# Mutating a minibinder against malonate decarboxylase acyl carrier protein

The target was the malonate decarboxylase acyl carrier protein of *Klebsiella pneumoniae*.

Target sequence: MEQITLSFPASRALSGRALAGVVGSGDMEVLYTAAQSATLNVQITTSVDNSQARWQALFDRLNLINGLPAGQLIIHDFGATPGVARIRIEQVFEEAAHA

Starting binder sequence: DERAREFERRKRELLEEFRRSIGRAARRERATAEALYDAARDAEPDNPREARQLISALRDAARKWRSPGLREQARKLIRLFEELLQ

Predicted structure:
Amino acid sequence: MEQITLSFPASRALSGRALAGVVGSGDMEVLYTAAQSATLNVQITTSVDNSQARWQALFDRLNLINGLPAGQLIIHDFGATPGVARIRIEQVFEEAAHA
Amino acid sequence: DERAREFERRKRELLEEFRRSIGRAARRERATAEALYDAARDAEPDNPREARQLISALRDAARKWRSPGLREQARKLIRLFEELLQ
Repeated sequence: MEQITLSFPASRALSGRALAGVVGSGDMEVLYTAAQSATLNVQITTSVDNSQARWQALFDRLNLINGLPAGQLIIHDFGATPGVARIRIEQVFEEAAHA
Repeated sequence: DERAREFERRKRELLEEFRRSIGRAARRERATAEALYDAARDAEPDNPREARQLISALRDAARKWRSPGLREQARKLIRLFEELLQ
């Protein structure tokens, strides 16, 4: 599995922690922890080699649509489609906002 | 084929209803709902792995959403995608 670390400017703050996804099903697990920072820091462990540009593009799109919250995002990916990845990431942000 | 065309027609109808439910939902629930709408719209009927992933995400969302309209639309879309796995 490959590890990827990314960082993005944050445009909002949340105050919670949330987990979404299914471990070990060929899906994706996402853990978000809010923090007081200027950035969203992303750590991805993925079964898909050479995927950093795709993850970068995904987060750039998420940022464009709704902006990104400050904190840390830990992802374990087992080949999720970009659409499913977007769903899982927005789910944890939404859940943390409700916390 | 005729089965795939019927699936796409039914999906299109459900997505129209889903779009309206998104518009009525609380602002803080819309990001996940919009992501699910786009993923379902773009899903191909001959990809059972993608269908399983969408069903899992829709079930998770239906447990967490407060909007009854969004919960009901999630259940309808789950039933539709489950037919691909039959």

All structures and binding effects were predicted by computer rather than measured.

## p.Leu15Tyr

The starting binder served as the first reference, the design to beat. Its Leu15, in helix 1, had no lasting contact with the target. The p.Leu15Tyr mutation decreased predicted affinity.

Tyrosine found no partner either, but binder Arg49 and Ser56 lost their hydrogen bonds to target Phe78 and Arg88. The larger ring may have disturbed the binder's own packing.

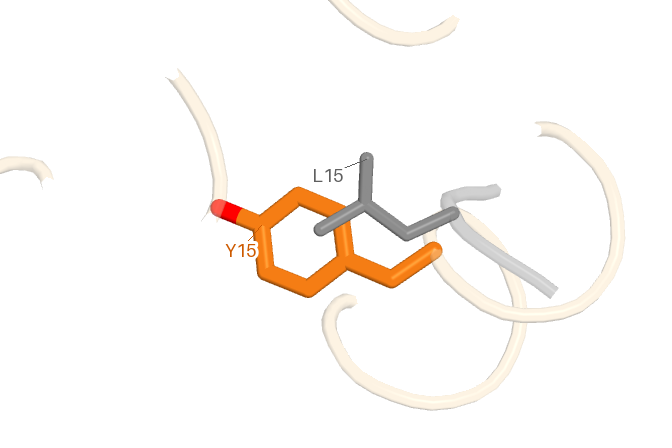
Close-up of p.Leu15Tyr, with the old side chain gray and the new one orange; target residues, otherwise blue, are too distant to appear. In every panel, a dashed line is a polar contact in that particular model; some don't hold up in repeat predictions, and the text doesn't count them.

## p.Leu36Lys

Binder Leu36, in helix 2, rested against target Ile87. Modelling suggested that p.Leu36Lys severely hindered recognition of the target.

The variant could not be placed reliably. A charged amine was probably a poor substitute for leucine against this hydrophobic spot.

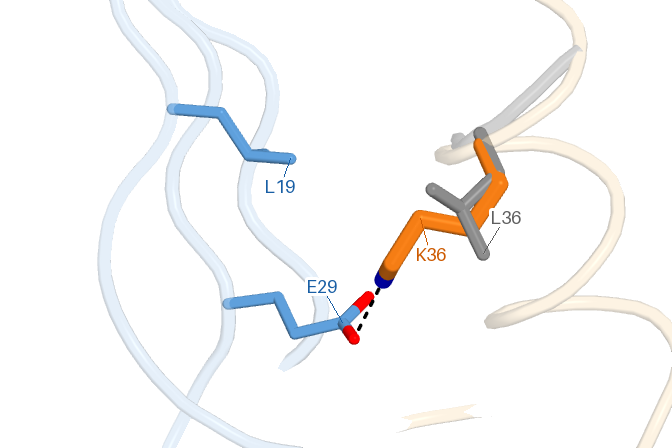
Close-up of p.Leu36Lys, with the old binder laid onto the new pose, showing target Leu19 and Glu29.

## p.Glu34Gln

Binder Glu34, in helix 2, only grazed target Arg86. The predicted effect of p.Glu34Gln was to reduce binding.

No dependable bound arrangement emerged. Glutamine keeps glutamate's size but lacks its charge, so attraction to target Arg86 may have mattered even without close contact.

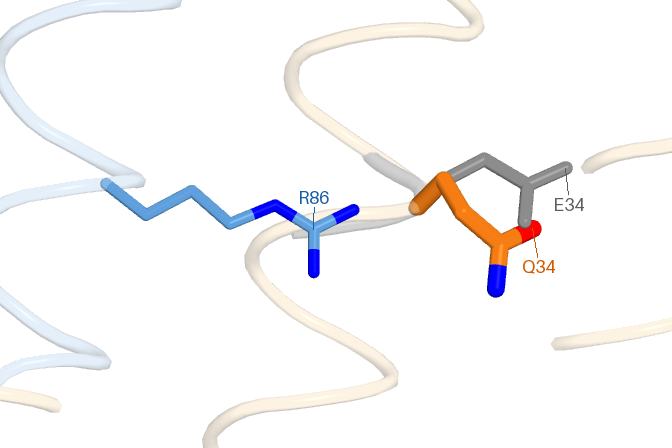
The p.Glu34Gln site beside target Arg86.

## p.Arg30Lys

Binder Arg30, in helix 2, just reached target Glu94. With p.Arg30Lys, the complex was expected to be about as stable as before, and the reference stood.

Lysine made no persistent target contact. This peripheral position apparently accepted either positive side chain.

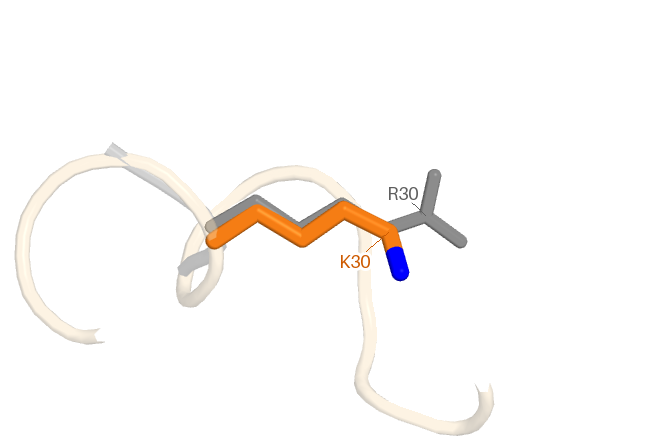
The p.Arg30Lys site, with no target residue near enough to draw.

## p.Ala40Thr

Binder Ala40, in helix 2, had no regular partner on the target. In predicted binding, p.Ala40Thr far outperformed the reference and replaced it.

Threonine also stayed off the target, but binder Glu50 gained a hydrogen bond to target Thr81. A subtle repositioning of the helices was possible, although the contacts did not explain so large a gain.

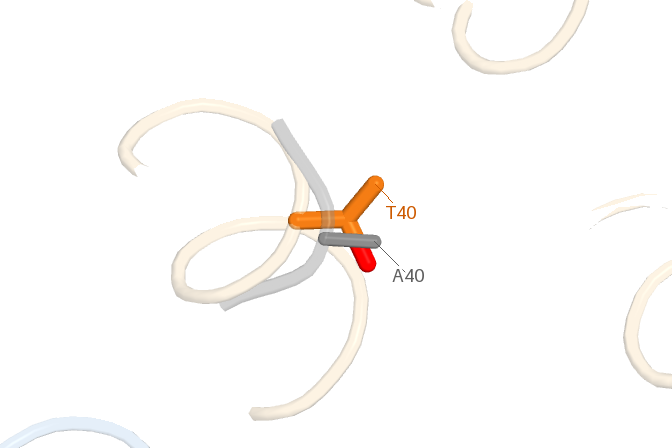
The p.Ala40Thr site, with no target residue in drawing range.

## p.Leu36Phe

This mutation put an aromatic ring in place of the binder leucine that lay against target Ile87. Computed affinity decreased with p.Leu36Phe.

Phenylalanine merely brushed Ile87, and binder Glu50 lost its bond to target Thr81. Together with the lysine result, this suggested that the site needed leucine's shape as well as its hydrophobicity.

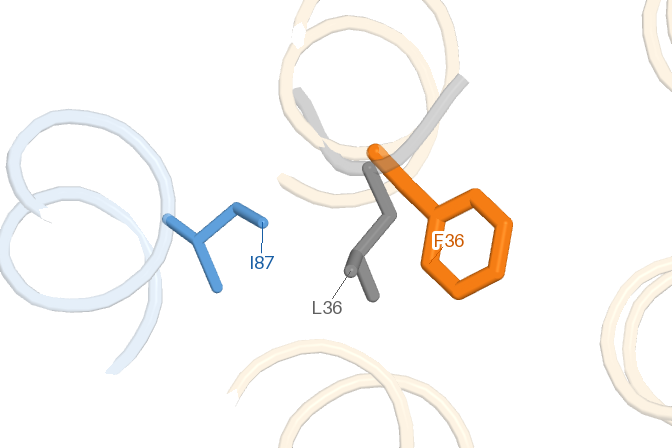
The p.Leu36Phe site beside target Ile87.

## p.Ala35Asp

Binder Ala35, in helix 2, nestled against target Arg86 and Ile87. The model indicated that p.Ala35Asp greatly impaired recognition.

The binder's placement became uncertain. Although the nearby arginine offered an opposite charge, aspartate probably cost too much to bury in a space suited to a methyl group, and target Glu90 may have repelled it.

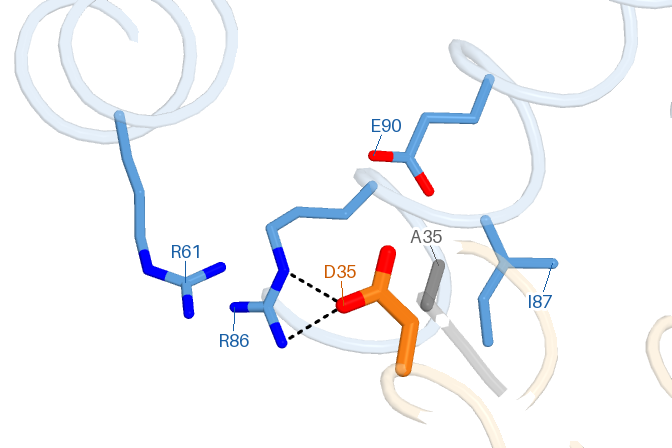
The p.Ala35Asp site with target Arg61, Arg86, Ile87 and Glu90.

## p.Lys64Pro

Binder Lys64, in helix 3, lay against target Glu95 and formed a salt bridge with it. Relative to the reference, p.Lys64Pro sharply reduced predicted binding.

Proline held no target contact, and binder Thr32 and Glu50 lost contacts too. Beyond removing the charge, proline likely distorted the helix, since it cannot donate a backbone hydrogen bond.

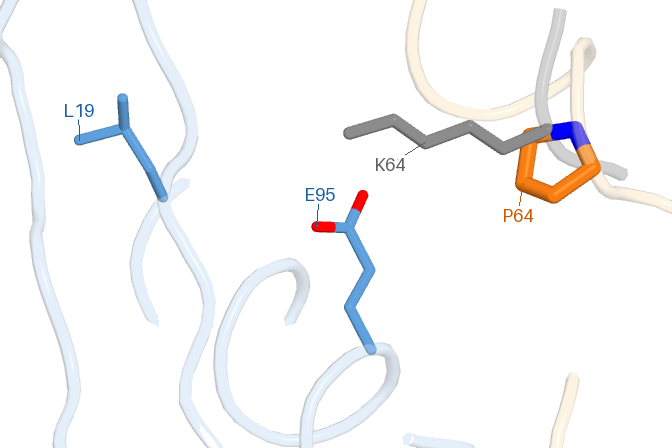
The p.Lys64Pro site with target Leu19 and Glu95.

## p.Thr32Ile

Binder Thr32, in helix 2, touched target Gln91 and hydrogen-bonded to Glu94. Once the binder acquired p.Thr32Ile, the modelled complex was less stable.

Isoleucine pressed against target Glu90, Gln91 and Glu94 without those hydrogen bonds, while binder Glu50 and Gln53 lost their bonds to target Thr81 and Gly26. Its bulk may have levered the binder away from these loops.

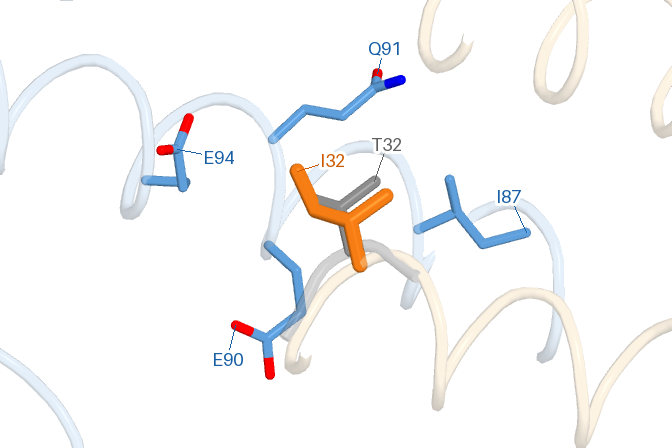
The p.Thr32Ile site with target Ile87, Glu90, Gln91 and Glu94.

## p.Lys64Arg

Here arginine replaced the binder lysine paired with target Glu95. The p.Lys64Arg variant roughly matched the reference in predicted binding and was not kept.

Arginine preserved the salt bridge, hydrogen-bonded to the backbone of target Leu19 and touched Ala20. However, binder Glu50 let go of target Thr81, so gains and losses may have cancelled.

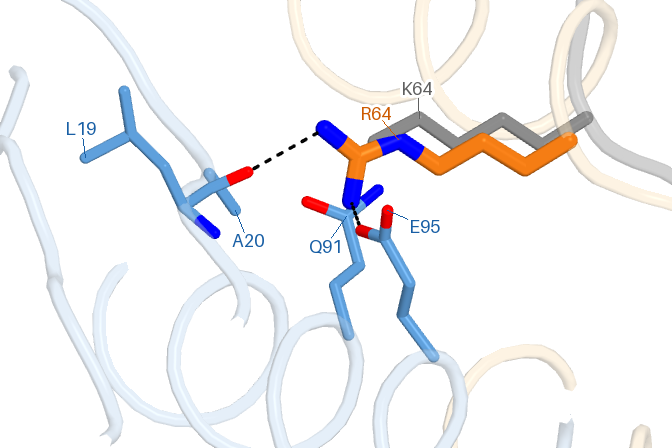
The p.Lys64Arg site with target Leu19, Ala20, Gln91 and Glu95.

## p.Arg49Glu

Binder Arg49, in helix 3, hydrogen-bonded to the backbone of target Phe78 and Gly79. The p.Arg49Glu mutation left predicted affinity essentially unaltered and was not adopted.

Glutamate leaned on target Gly26 instead. Tolerance of a charge reversal suggested that the arginine's bonds contributed little overall, perhaps because water could replace them.

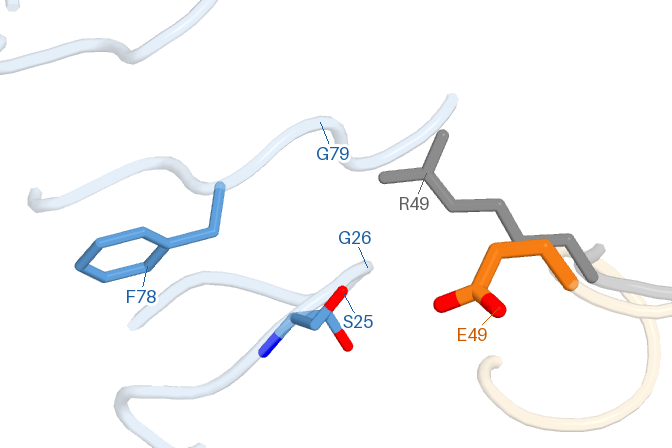
The p.Arg49Glu site with target Ser25, Gly26, Phe78 and Gly79.

## p.Ser56Trp

Binder Ser56, in helix 3, hydrogen-bonded to target Arg88. According to the model, p.Ser56Trp strongly hindered recognition.

Tryptophan reached target Val22 but gave up that bond, and the binder's links to target Thr81 and Glu95 broke as well. The large ring probably wedged helix 3 out of position.

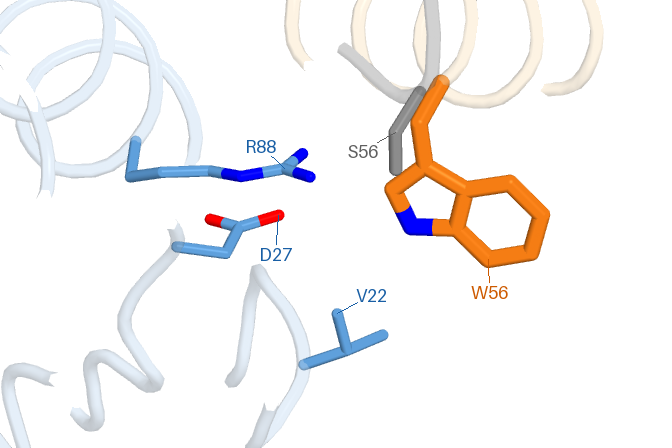
The p.Ser56Trp site with target Val22, Asp27 and Arg88.

## p.Arg28Val

Binder Arg28, in helix 2, lay along target His98 and hydrogen-bonded to it. The computed effect of p.Arg28Val was weaker binding.

Valine still touched His98 but could not supply the bond, and contacts with target Gly83 and Thr81 disappeared. A long polar side chain seemed better suited to this edge.

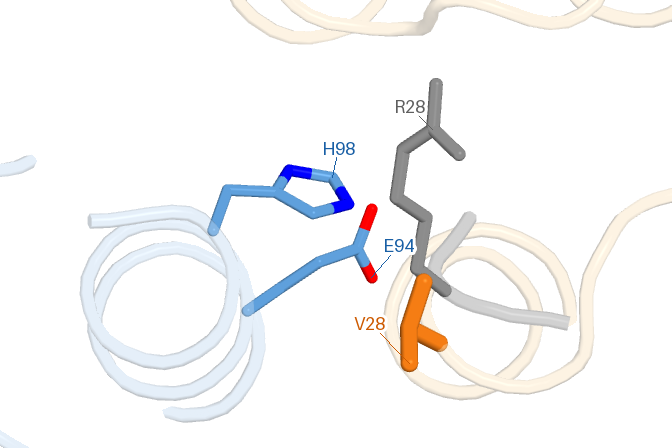
The p.Arg28Val site with target Glu94 and His98.

## p.Gln53Arg

Binder Gln53, in helix 3, touched target Gly26 and Val84 and hydrogen-bonded to the glycine's backbone. With p.Gln53Arg, the complex was predicted to be about equally stable, so glutamine stayed.

Arginine bonded to the backbone of target Ser25 and lay against Gly26 and Asp27, leaving Val84. Contacts around binder Arg28 and Thr32 also shifted, apparently in an even trade.

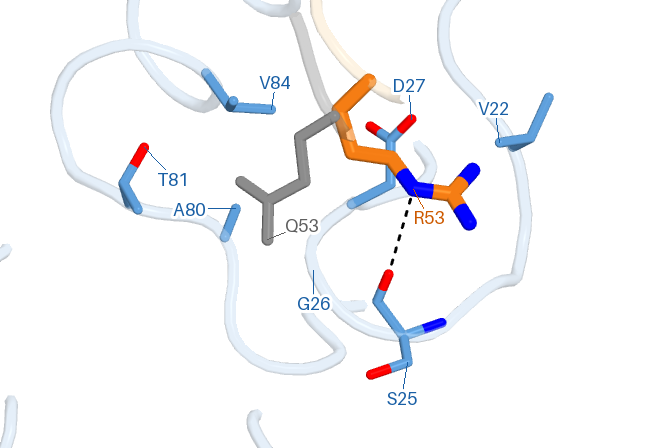
The p.Gln53Arg site with target Val22, Ser25, Gly26, Asp27, Ala80, Thr81 and Val84.

## p.Ala62Leu

Binder Ala62, in helix 3, made no sustained target contact. The p.Ala62Leu variant outperformed the reference in predicted binding, making p.Ala40Thr/p.Ala62Leu the new reference.

Neither leucine nor any other residue gained a target contact, so the interface did not explain the improvement. Better packing within the binder was one possibility.

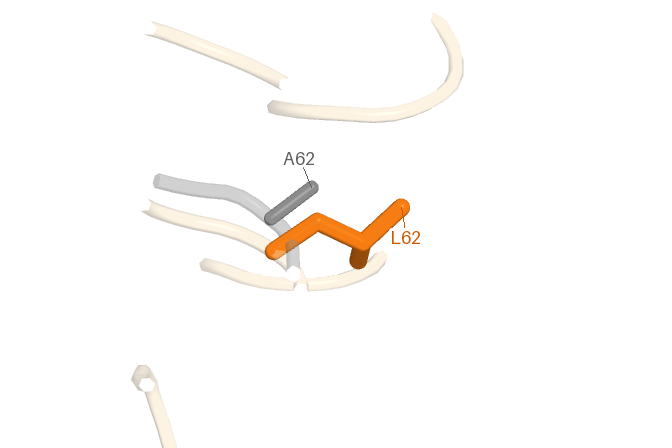
The p.Ala62Leu site, with no target residue close enough to show.

## p.Thr32Val

Binder Thr32 still touched target Gln91 and hydrogen-bonded to Glu94. The p.Thr32Val mutation increased predicted affinity and joined the reference.

Valine fitted against target Glu90, Gln91 and Glu94, as isoleucine had, but no contacts were lost elsewhere. Being about threonine's size, it probably covered the carbon stems of these polar residues without crowding them. The comparison was imperfect, because isoleucine had been tried without binder Leu62.

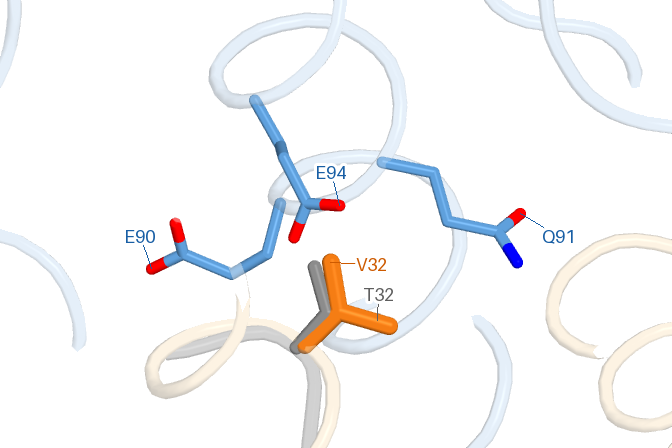
The p.Thr32Val site with target Glu90, Gln91 and Glu94.

## p.Val32Lys

Lysine next replaced the binder valine seated among target Glu90, Gln91 and Glu94. Modelling suggested that p.Val32Lys drastically impaired recognition.

No trustworthy complex was obtained. Despite the neighbouring glutamates, lysine was probably too long for the site, and its charge costly to bury.

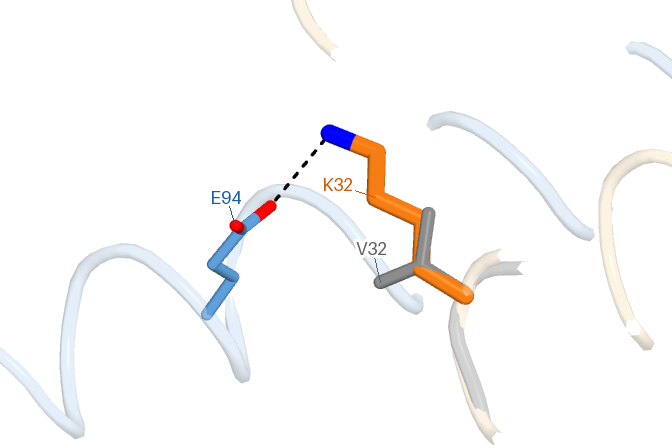
Close-up of p.Val32Lys, with the old binder laid onto the new pose, showing target Glu94.

## p.Gln53Arg on the p.Thr32Val/p.Ala40Thr/p.Ala62Leu background

Binder Gln53 now touched target Gly26, Asp27 and Val84, still bonding to the glycine's backbone. In this setting, p.Gln53Arg greatly reduced predicted binding.

Arginine bonded to the backbone of target Ser25 and Gly26, but binder Arg28 lost target His98, and binder Ala39 lost target Gly83. The binder may have become less able to accommodate this once neutral mutation, though the roles of its Val32 and Leu62 could not be separated.

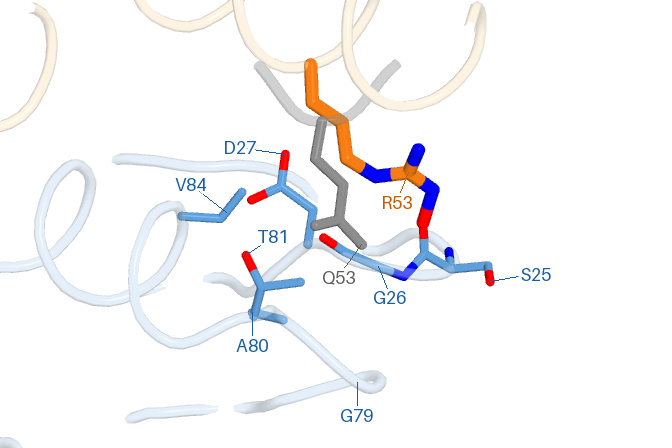
The p.Gln53Arg site with target Ser25, Gly26, Asp27, Gly79, Ala80, Thr81 and Val84.

## What the predictions favored

The best design was p.Thr32Val/p.Ala40Thr/p.Ala62Leu, with a confidently modelled interface and far better predicted binding than the start.

Final binder sequence: DERAREFERRKRELLEEFRRSIGRAARRERAVAEALYDATRDAEPDNPREARQLISALRDALRKWRSPGLREQARKLIRLFEELLQ

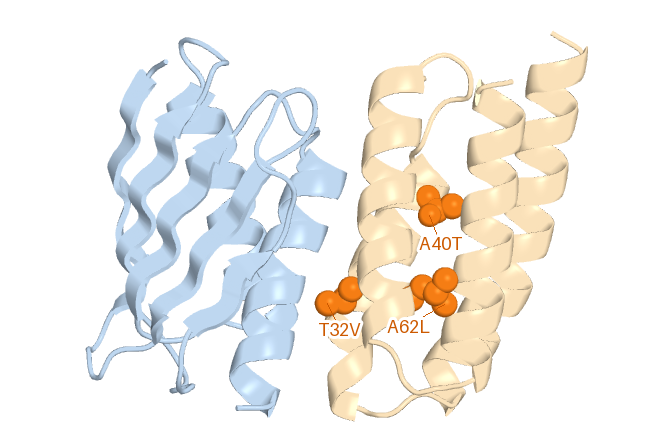
The final complex, with the target pale blue, the binder pale orange and binder Val32, Thr40 and Leu62 as orange spheres.

The predictions favored closely fitted nonpolar side chains on binder helix 2: Val32 against target Glu90, Gln91 and Glu94, and Ala35 and Leu36 against target Ile87. Around these, they favored hydrogen bonds from binder Arg28 to target His98, from the small Ser56 to target Arg88 and from Gln53 to target Gly26, plus lysine or arginine at binder position 64 facing target Glu95. Binder Asp38 and Asp60 formed salt bridges with target Arg86 and Arg88 but were never varied. Binder Thr40 and Leu62 helped without steady target contact, while positions 30 and 49 tolerated the changes tried.

The binder changes to avoid, by these predictions, were lysine at 32 or 36, aspartate at 35, extra bulk at 15, 32, 36 or 56, proline at 64, loss of Arg28 or Glu34 and, in the best design, arginine at 53.